# Maturing a Nanobody Against a DUF2796 Domain Protein

## The patch on the target

The surface covered here is a mixed one. A short run of small, greasy residues, prolines and alanines, sits at its centre, and charged residues, mostly arginines, lie around it. The target is a DUF2796 domain-containing protein from *Rudaea* sp., and the binder is a nanobody, a single antibody domain that reaches its target mainly through three loops, CDR1, CDR2 and CDR3. Every structure and every outcome below was computed, not measured, so whether any of these designs truly binds is unknown.

Target sequence: MQHSAFADSARLSCGLRCVLLLLAATLSNSVHAQIQRQHGAHVHGEATLNLALDASQLTLTLEAPGMSFAGFEHAPRDGGERKTLDDTIAALKAPAGWLVLPPAAGCKLDEAKVTPHGFGGTYTAEQGGDAHGAHSDFDAAYRFTCATPAALRALDLRLFERFPSLHKLRINLVLPERQDSVTLVPGDTRVTLSP

Starting nanobody sequence: QVQLQESGGGLVQTGGSLRLSCKASGRTGGLLSMAWSRQAPGKQREFVASIFWDDDATYYSGSVKGRFTVSRDNAKETVYLQMNDLKPEDSAVYYCAADVLDRYSGGFRPEAYWGRGTQVTVSS

This is the structural model for those sequences.
Amino acid sequence: MQHSAFADSARLSCGLRCVLLLLAATLSNSVHAQIQRQHGAHVHGEATLNLALDASQLTLTLEAPGMSFAGFEHAPRDGGERKTLDDTIAALKAPAGWLVLPPAAGCKLDEAKVTPHGFGGTYTAEQGGDAHGAHSDFDAAYRFTCATPAALRALDLRLFERFPSLHKLRINLVLPERQDSVTLVPGDTRVTLSP
Amino acid sequence: QVQLQESGGGLVQTGGSLRLSCKASGRTGGLLSMAWSRQAPGKQREFVASIFWDDDATYYSGSVKGRFTVSRDNAKETVYLQMNDLKPEDSAVYYCAADVLDRYSGGFRPEAYWGRGTQVTVSS
Repeated sequence: MQHSAFADSARLSCGLRCVLLLLAATLSNSVHAQIQRQHGAHVHGEATLNLALDASQLTLTLEAPGMSFAGFEHAPRDGGERKTLDDTIAALKAPAGWLVLPPAAGCKLDEAKVTPHGFGGTYTAEQGGDAHGAHSDFDAAYRFTCATPAALRALDLRLFERFPSLHKLRINLVLPERQDSVTLVPGDTRVTLSP
Repeated sequence: QVQLQESGGGLVQTGGSLRLSCKASGRTGGLLSMAWSRQAPGKQREFVASIFWDDDATYYSGSVKGRFTVSRDNAKETVYLQMNDLKPEDSAVYYCAADVLDRYSGGFRPEAYWGRGTQVTVSS
């Protein structure tokens, strides 16, 4: 009779603690997700590409450290560095030079915006002392409208060929039925978008 | 190097039909898909239809769906566009495009190629 009462009390106490732990775990996961969404890495030789497909809209945002793309992170000090920076900005503004989309999907580029930061002078989107600390980088944003987004089964990226200082590209995918993260290294080009 | 040659364009009356063809030659790897696009004077190029080589999946723009049919002949490496019930707004230069798995150092990768186009004119 005492063993039965003891077991019932222990089971009830354990059940209540398991429920509380499950609730706490769910709340912790929500907080971690919000913190991770705001996290951005600035690692030399690396970059992050965020890729989203929603209905007919394909959007790409590239977080591009200056070291990974231009090979330096300061205002250009001579004509050679100025030319390199100008060429980098021009290449990023023209995604057809490094992004291959299948014609079967009928994608058109609607917008390409490249914003250099921390390169000083006429290169910064914000003038004067609004430079971002000791880092220099590019933010690039691209928007495509695709006539048949279901035919966008894959795309190819040629960033490593164009930017020799880039050694790693992390790609975050947000697709209608898939969320994923893929890492490319030199020699890789293909990003699969089908489930 | 891949070359795309369109043919079958011409002048046709409203309500008429035309069949375009596009032959792919010179490829070093697999043909992944082919597409038709068109450009009318003063307008941007627009997607018309596409077909995948592996599973014959087809896609159409809303403006041509039900009137146009894309098909292929694998042995001839040719894609066709059957255009029925033609309207004056279908008048354009029609371009063929291909997504081809092409040779590069270390293997194969997709490349996009475009033909020179063929004129379609639909008279009232």

Residues are numbered sequentially along each chain, not by an antibody scheme.

In the starting model, the binder's Ala35, Ala97, Ala112 and Trp114 gathered around the target's Pro103. Next door, the binder's Phe47, Ser50, Phe52 and Tyr59 covered target residues Ala104, Thr148, Ala150 and Ala151. Charge pairs framed this core: binder Asp54 and Asp55 with target Arg153, binder Arg109 with target Glu161, and binder Glu111 with target Arg158. Each round tested one or more mutations on the current lead, the best design so far.

## Facing Pro103 and Ala104

The first round combined three mutations. Ser50→Ile, Phe52→Gln and Arg109→Tyr binding outlook: likely strongly negative, by prediction. In the lead, CDR2's Ser50 hydrogen-bonded through its side chain to the backbone of target Ala104, Phe52 lay against Ala104, Ala151 and Arg153, and CDR3's Arg109 paired with Glu161. With the trio in place, the model could not settle on a trustworthy arrangement. All three replacements gave up a chemical feature the old side chain was using, which may be why, but the round cannot say which mattered most. The starting design remained the lead.

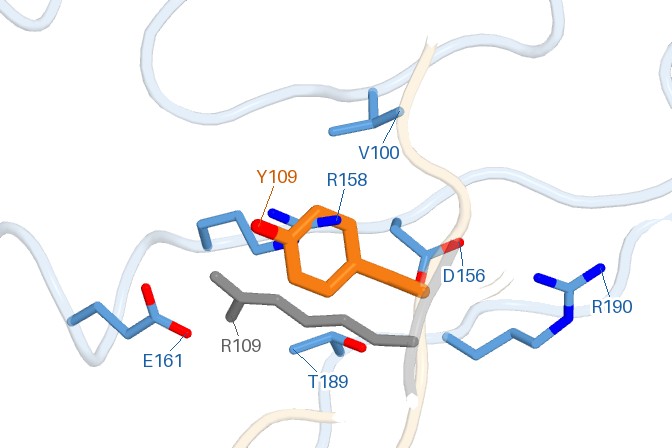
Arg109→Tyr laid onto the earlier design's pose, with the old side chain in gray, the new one in orange, and target residues including Arg158, Glu161 and Arg190 in blue. Dashes in these pictures mark polar contacts in a single prediction; a bond that most other predictions lack is treated as absent in the text.

The second round touched CDR1 alone. Under the Ala35→Val variant, interaction with the target was predicted to be strongly disfavoured. Ala35 had rested against target Pro103, and no reliable placement survived the change. Valine is bulkier than alanine, so crowding beside the proline is a plausible cause. Ala35 stayed.

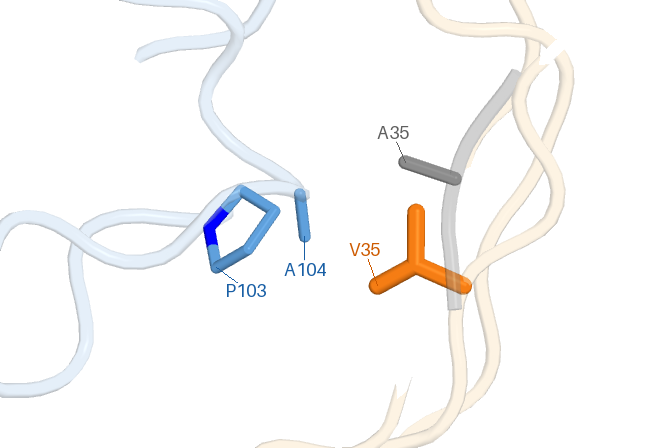
Ala35→Val beside target residues Pro103 and Ala104.

The third round returned to position 50. According to the structural model, Ser50→Pro sharply decreased predicted binding to the target. Serine's hydrogen bond to the backbone of Ala104 had been part of the lead's interface; afterward the model offered no dependable pose. Proline's side chain cannot make such a bond, and that loss probably contributed. The lead kept Ser50.

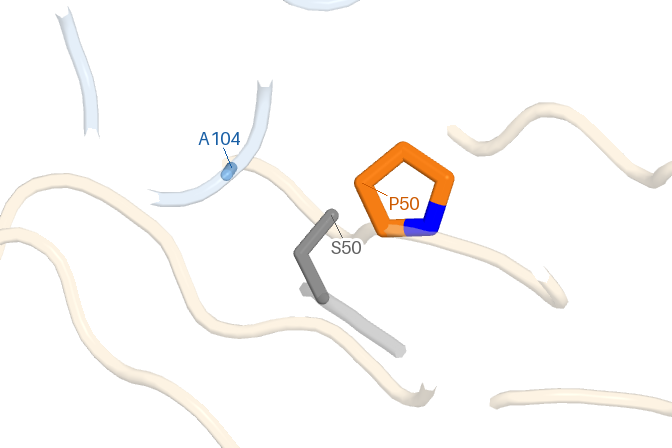
Ser50→Pro next to target residue Ala104.

## CDR2 and CDR3 across the patch

The fourth round spread across two loops. Phe52→Tyr, Tyr104→His and Pro110→Leu together may render the binder, relative to the current lead, much less potent at binding the target, the prediction said. Phe52 had covered Ala104, Ala151 and Arg153. Tyr104, in CDR3, had only grazed target Gly187. Pro110 had lain against Asp156 while its backbone hydrogen-bonded to Arg158. None of these contacts could be confirmed in the triple mutant. Leucine puts a greasy side chain near charged residues, a possible handicap, though the three changes cannot be separated. The lead was unchanged.

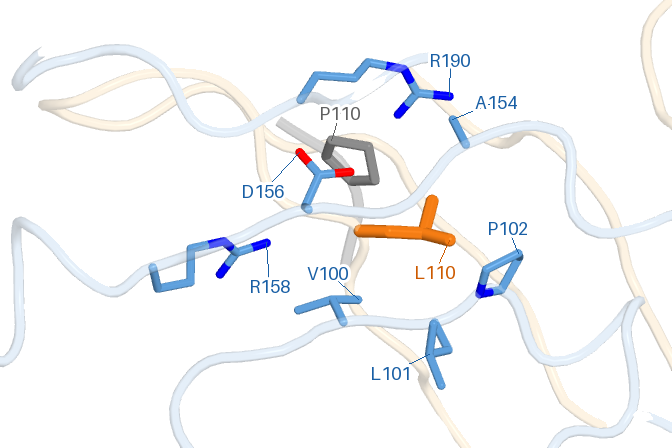
Pro110→Leu laid onto the earlier design's pose, near target residues Asp156, Arg158 and Arg190.

The fifth round stayed in CDR2. Honestly, the Phe52→Trp, Asp55→Thr and Tyr59→Leu mutant looked like a large step backward in predicted binding. Before it, Phe52 and Tyr59 together covered the alanines at 104, 150 and 151, and Asp55 held a salt bridge with target Arg153. The altered loop could not be positioned with confidence. Threonine carries no charge to offer Arg153, which may explain part of the drop, but no single mutation can be blamed. All three original residues were retained.

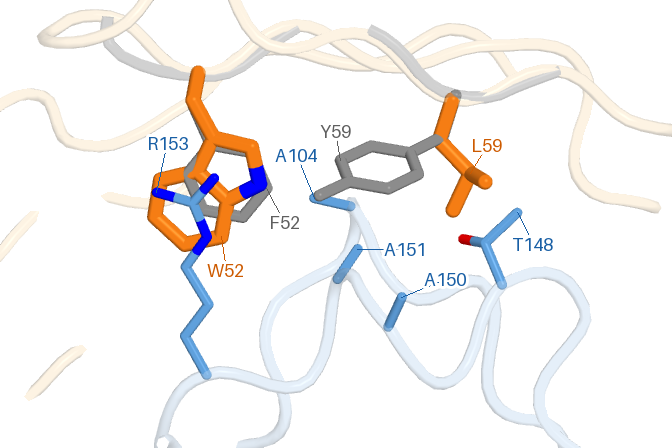
Phe52→Trp and Tyr59→Leu laid onto the earlier design's pose, facing target residues Ala104, Thr148, Ala150, Ala151 and Arg153.

The sixth round changed one CDR3 residue. Per the run, Asp99→Gly appeared to compromise predicted binding badly. Asp99 had leaned on target Pro102, and the glycine version had no pose worth trusting. Glycine has no side chain with which to cover the proline, a likely reason for the fall. Asp99 remained in the lead.

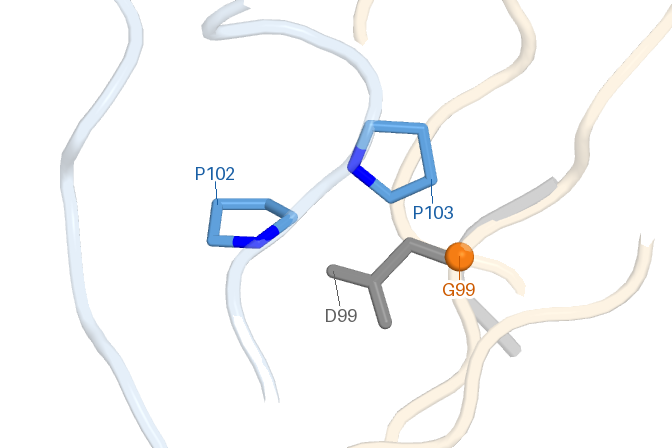
Asp99→Gly laid onto the earlier design's pose, close to target residues Pro102 and Pro103.

## From Pro102 to Ala104

The seventh round made a small trim in CDR1. Ser33→Ala binding outlook: likely strongly negative, again as a prediction. Yet the visible contact hardly changed: serine brushed target Ala104, and so did alanine. The contacts therefore do not account for the size of the drop. Ser33 was kept.

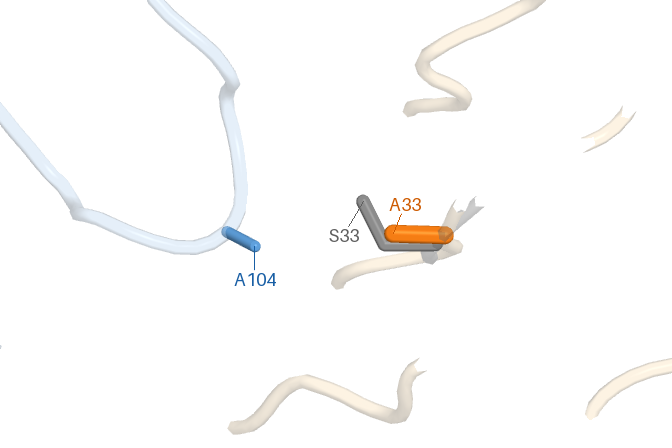
Ser33→Ala near target residue Ala104.

The eighth round turned to the base of CDR3. Under the Ala112→Asn variant, interaction with the target was predicted to be favoured. Ala112 had simply rested on target Pro103. Asn112 kept that contact and added a side-chain hydrogen bond to the backbone of target Leu101. Asparagine's polar side chain can form such a bond where alanine's cannot, which probably helped, even though neighbouring Asp99 loosened its hold on Pro102. This variant became the current lead, carrying Asn112 forward.

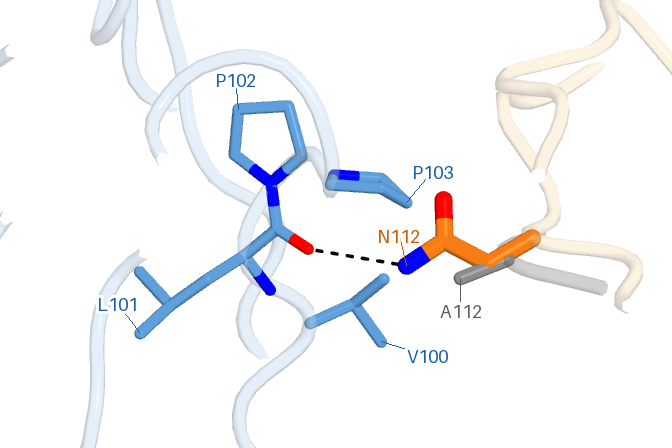
Ala112→Asn among target residues Val100, Leu101, Pro102 and Pro103.

The ninth round built three mutations on that lead. According to the structural model, Phe52→Tyr, Tyr59→Gln and Asp99→Pro sharply decreased predicted binding to the target. Phe52 and Tyr59 were still covering the alanine-rich surface, while Asp99 now only skimmed Pro102 and Pro103. After the changes, the model gave no firm position for any of the three. Glutamine is polar and lacks an aromatic ring, so it may suit Ala150 and Ala151 poorly, but the round does not isolate that effect. The Asn112 design stayed in front.

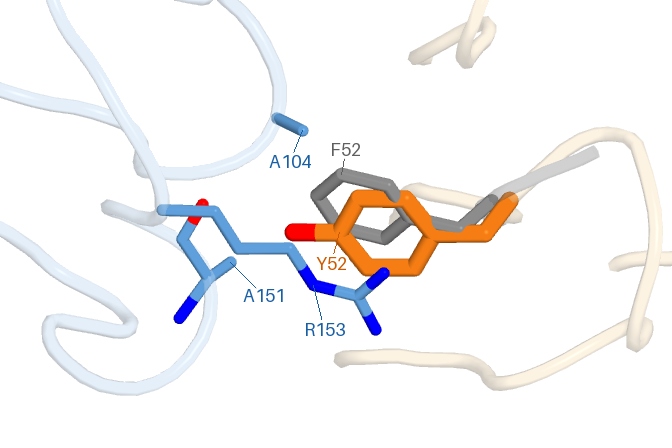
Phe52→Tyr laid onto the earlier design's pose, facing target residues Ala104, Ala151 and Arg153.

## The CDR3 tip and Arg190

The tenth round probed the CDR3 tip. Tyr104→Leu may render the binder, relative to the current lead, less potent at binding the target, by prediction. Tyr104 had made only a marginal contact with target Glu161, and Leu104 made no lasting one. Leucine cannot offer the polar group that tyrosine can, a possible but weak explanation given how slight the original contact was. Tyr104 was kept.

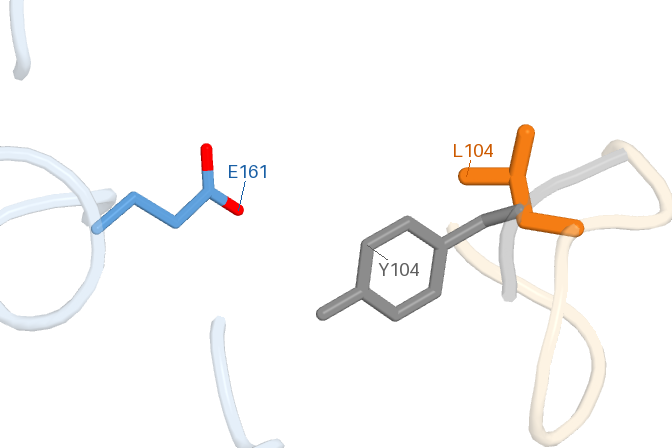
Tyr104→Leu near target residue Glu161.

The eleventh round tried another aliphatic residue at the same place. Honestly, the Tyr104→Val mutant looked like a wash in predicted binding. Valine also lost the faint touch on Glu161, just as leucine had, yet it scored level with the lead. Losing that contact therefore cannot by itself explain the leucine result, and the contacts do not show what separates the two. With no gain to carry forward, Tyr104 remained.

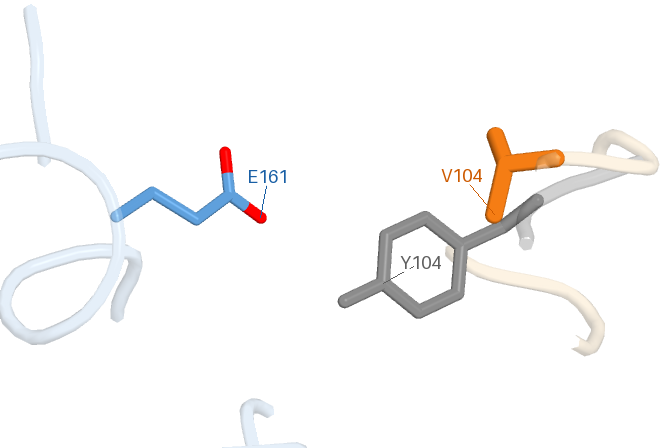
Tyr104→Val near target residue Glu161.

The twelfth round went back to position 99. Per the run, Asp99→Glu appeared to boost predicted binding. Asp99 had been skimming target Pro102 and Pro103. Glu99 settled against Pro102 and formed a salt bridge with target Arg190. Glutamate keeps aspartate's negative charge on a longer side chain, and that extra reach likely made the pairing possible. The current lead now carried both Asn112 and Glu99.

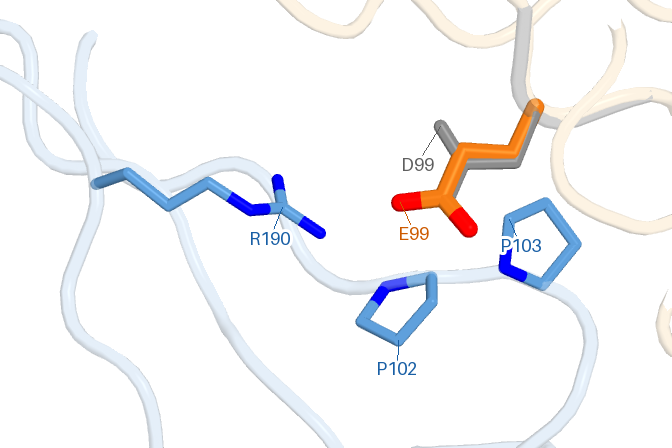
Asp99→Glu with target residues Pro102, Pro103 and Arg190.

The thirteenth round revisited CDR1. Ala35→Thr binding outlook: likely strongly negative, according to the prediction. Alanine's contact with Pro103 could not be recovered in any believable pose. Threonine, like the valine tried earlier, is larger than alanine, so tight space remains the simplest inference. Ala35 held its place.

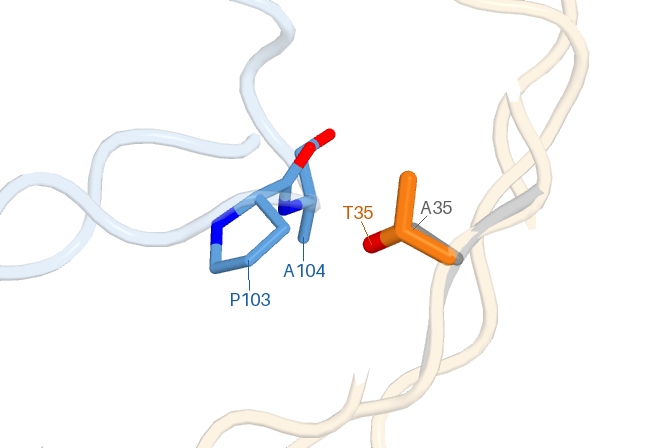
Ala35→Thr laid onto the earlier design's pose, beside target residues Pro103 and Ala104.

The fourteenth round added a charge to CDR1. Under the Leu32→Glu variant, interaction with the target was predicted to be essentially unaffected. Leu32 had barely met target Arg190, whereas Glu32 formed a salt bridge with it. Glu99 already paired with that arginine, so a second negative partner may have added little. The mutation was not carried forward, and Leu32 stayed.

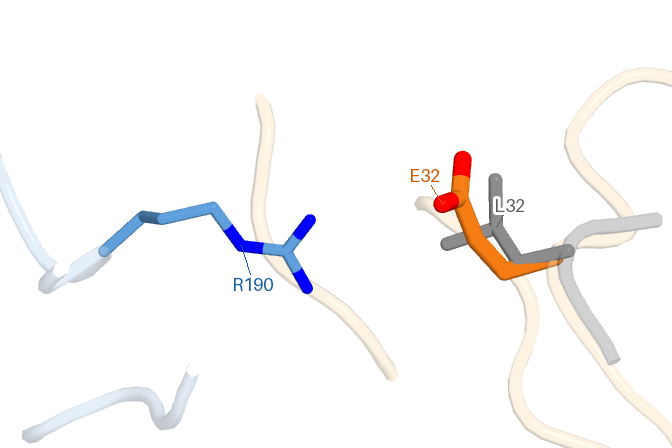
Leu32→Glu near target residue Arg190.

## Arg153 and the charged rim

The fifteenth round altered three charged residues. According to the structural model, Asp54→Trp, Asp55→Gln and Arg109→Asp sharply decreased predicted binding to the target. The two aspartates had both paired with target Arg153, and Arg109 had paired with Glu161 despite sitting near the like-charged Arg158. No convincing pose remained. The set removed both negative charges facing Arg153 and put a negative one near Glu161, a poor electrostatic match overall, although the shares cannot be divided. The lead stood.

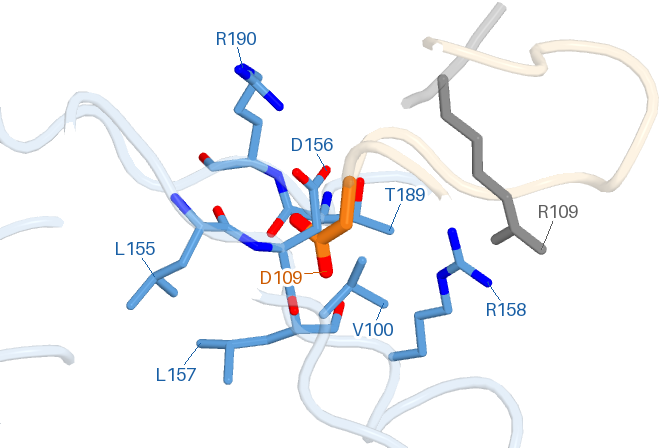
Arg109→Asp laid onto the earlier design's pose, near target residues Asp156, Arg158 and Arg190.

The sixteenth round examined one of those aspartates alone. Asp55→Phe may render the binder, relative to the current lead, much less potent at binding the target, the prediction indicated. Asp55's salt bridge with Arg153 gave way to an uncertain placement. Phenylalanine has no charge with which to replace that pairing, the likeliest reason for the decline. Asp55 was retained.

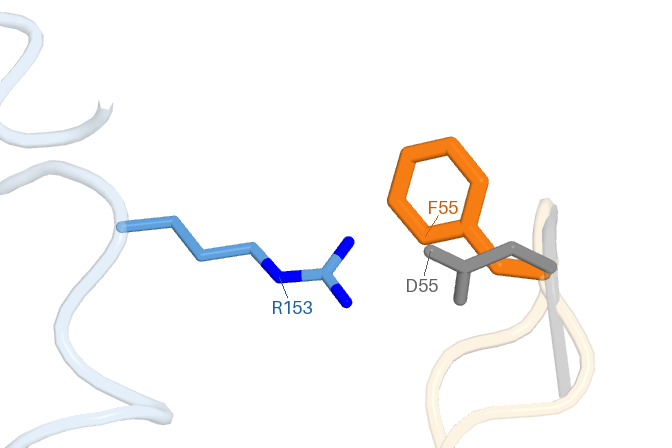
Asp55→Phe laid onto the earlier design's pose, facing target residue Arg153.

The seventeenth round joined changes from all three loops. Honestly, the Leu32→Glu, Asp56→Gly and Pro110→Ser mutant looked like an improvement in predicted binding. Ser110 gave up proline's packing against Asp156, but its backbone hydrogen-bonded to both Asp156 and Arg158, and the residue gained a hydrogen bond to Arg190. Tyr104 now settled against Glu161, Gly187 and Thr189. Against these gains, Asp54 lost its salt bridge with Arg153. Glu32 only grazed Arg190 this time, and position 56 touched nothing before or after. Serine's small polar side chain may suit this charged rim, but the benefit belongs to the combination. All three mutations entered the lead.

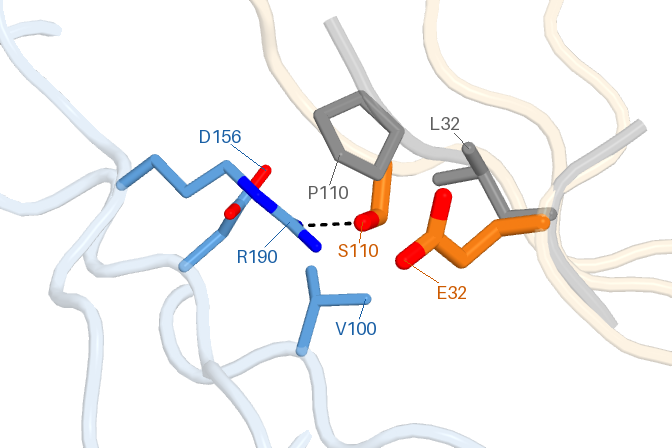
Pro110→Ser and Leu32→Glu with target residues Val100, Asp156 and Arg190.

That lead was the best design overall, predicted to bind far better than the starting nanobody. It carries Glu32, Gly56, Glu99, Ser110 and Asn112.

Final nanobody sequence: QVQLQESGGGLVQTGGSLRLSCKASGRTGGLESMAWSRQAPGKQREFVASIFWDDGATYYSGSVKGRFTVSRDNAKETVYLQMNDLKPEDSAVYYCAAEVLDRYSGGFRSENYWGRGTQVTVSS

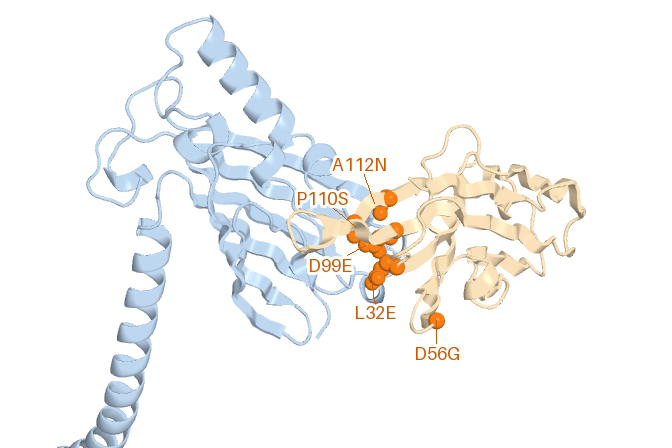
The whole final complex, with the target in pale blue, the binder in pale orange, and the side chains that differ from the start shown as orange spheres.

## What this target wants from a binder

The predictions favor a compact, snug centre. Around target Pro103, position 35 should stay as small as alanine, since both larger replacements fared far worse. Size is not forbidden everywhere near that proline, however: asparagine at 112 was favored, apparently because it could also reach the backbone of Leu101. Serine at 50 looks valuable for its bond to Ala104's backbone. Proline alone was strongly disfavored there, and isoleucine failed only as part of a group.

Across the alanine-rich surface, keeping Phe52 and Tyr59 is the cautious choice. Every replacement tried at either position sat in a poorly predicted combination, so their individual importance is not proven. Ser33 also deserves to be left alone, though its contacts do not reveal why.

At the rim, opposite charges are the theme. A negative residue at 55 should face Arg153; the single change to phenylalanine supports this most directly. Asp54 seems less essential, because the best design lost its salt bridge. Position 99 favored glutamate, which can cover Pro102 and pair with Arg190, while glycine was strongly disfavored. Arg109 is best left to pair with Glu161, with the caveat that it was changed only alongside other residues.

Some positions call for restraint. Another negative charge at 32 formed a salt bridge yet brought no predicted gain on its own. Serine at 110 looks promising only within its combination, and Tyr104 is worth keeping for the contacts it makes in the final model, even though valine once matched it. Above all, the predictions advise against crowding Pro103, removing the charge that faces Arg153, or assuming that one new contact must mean tighter binding.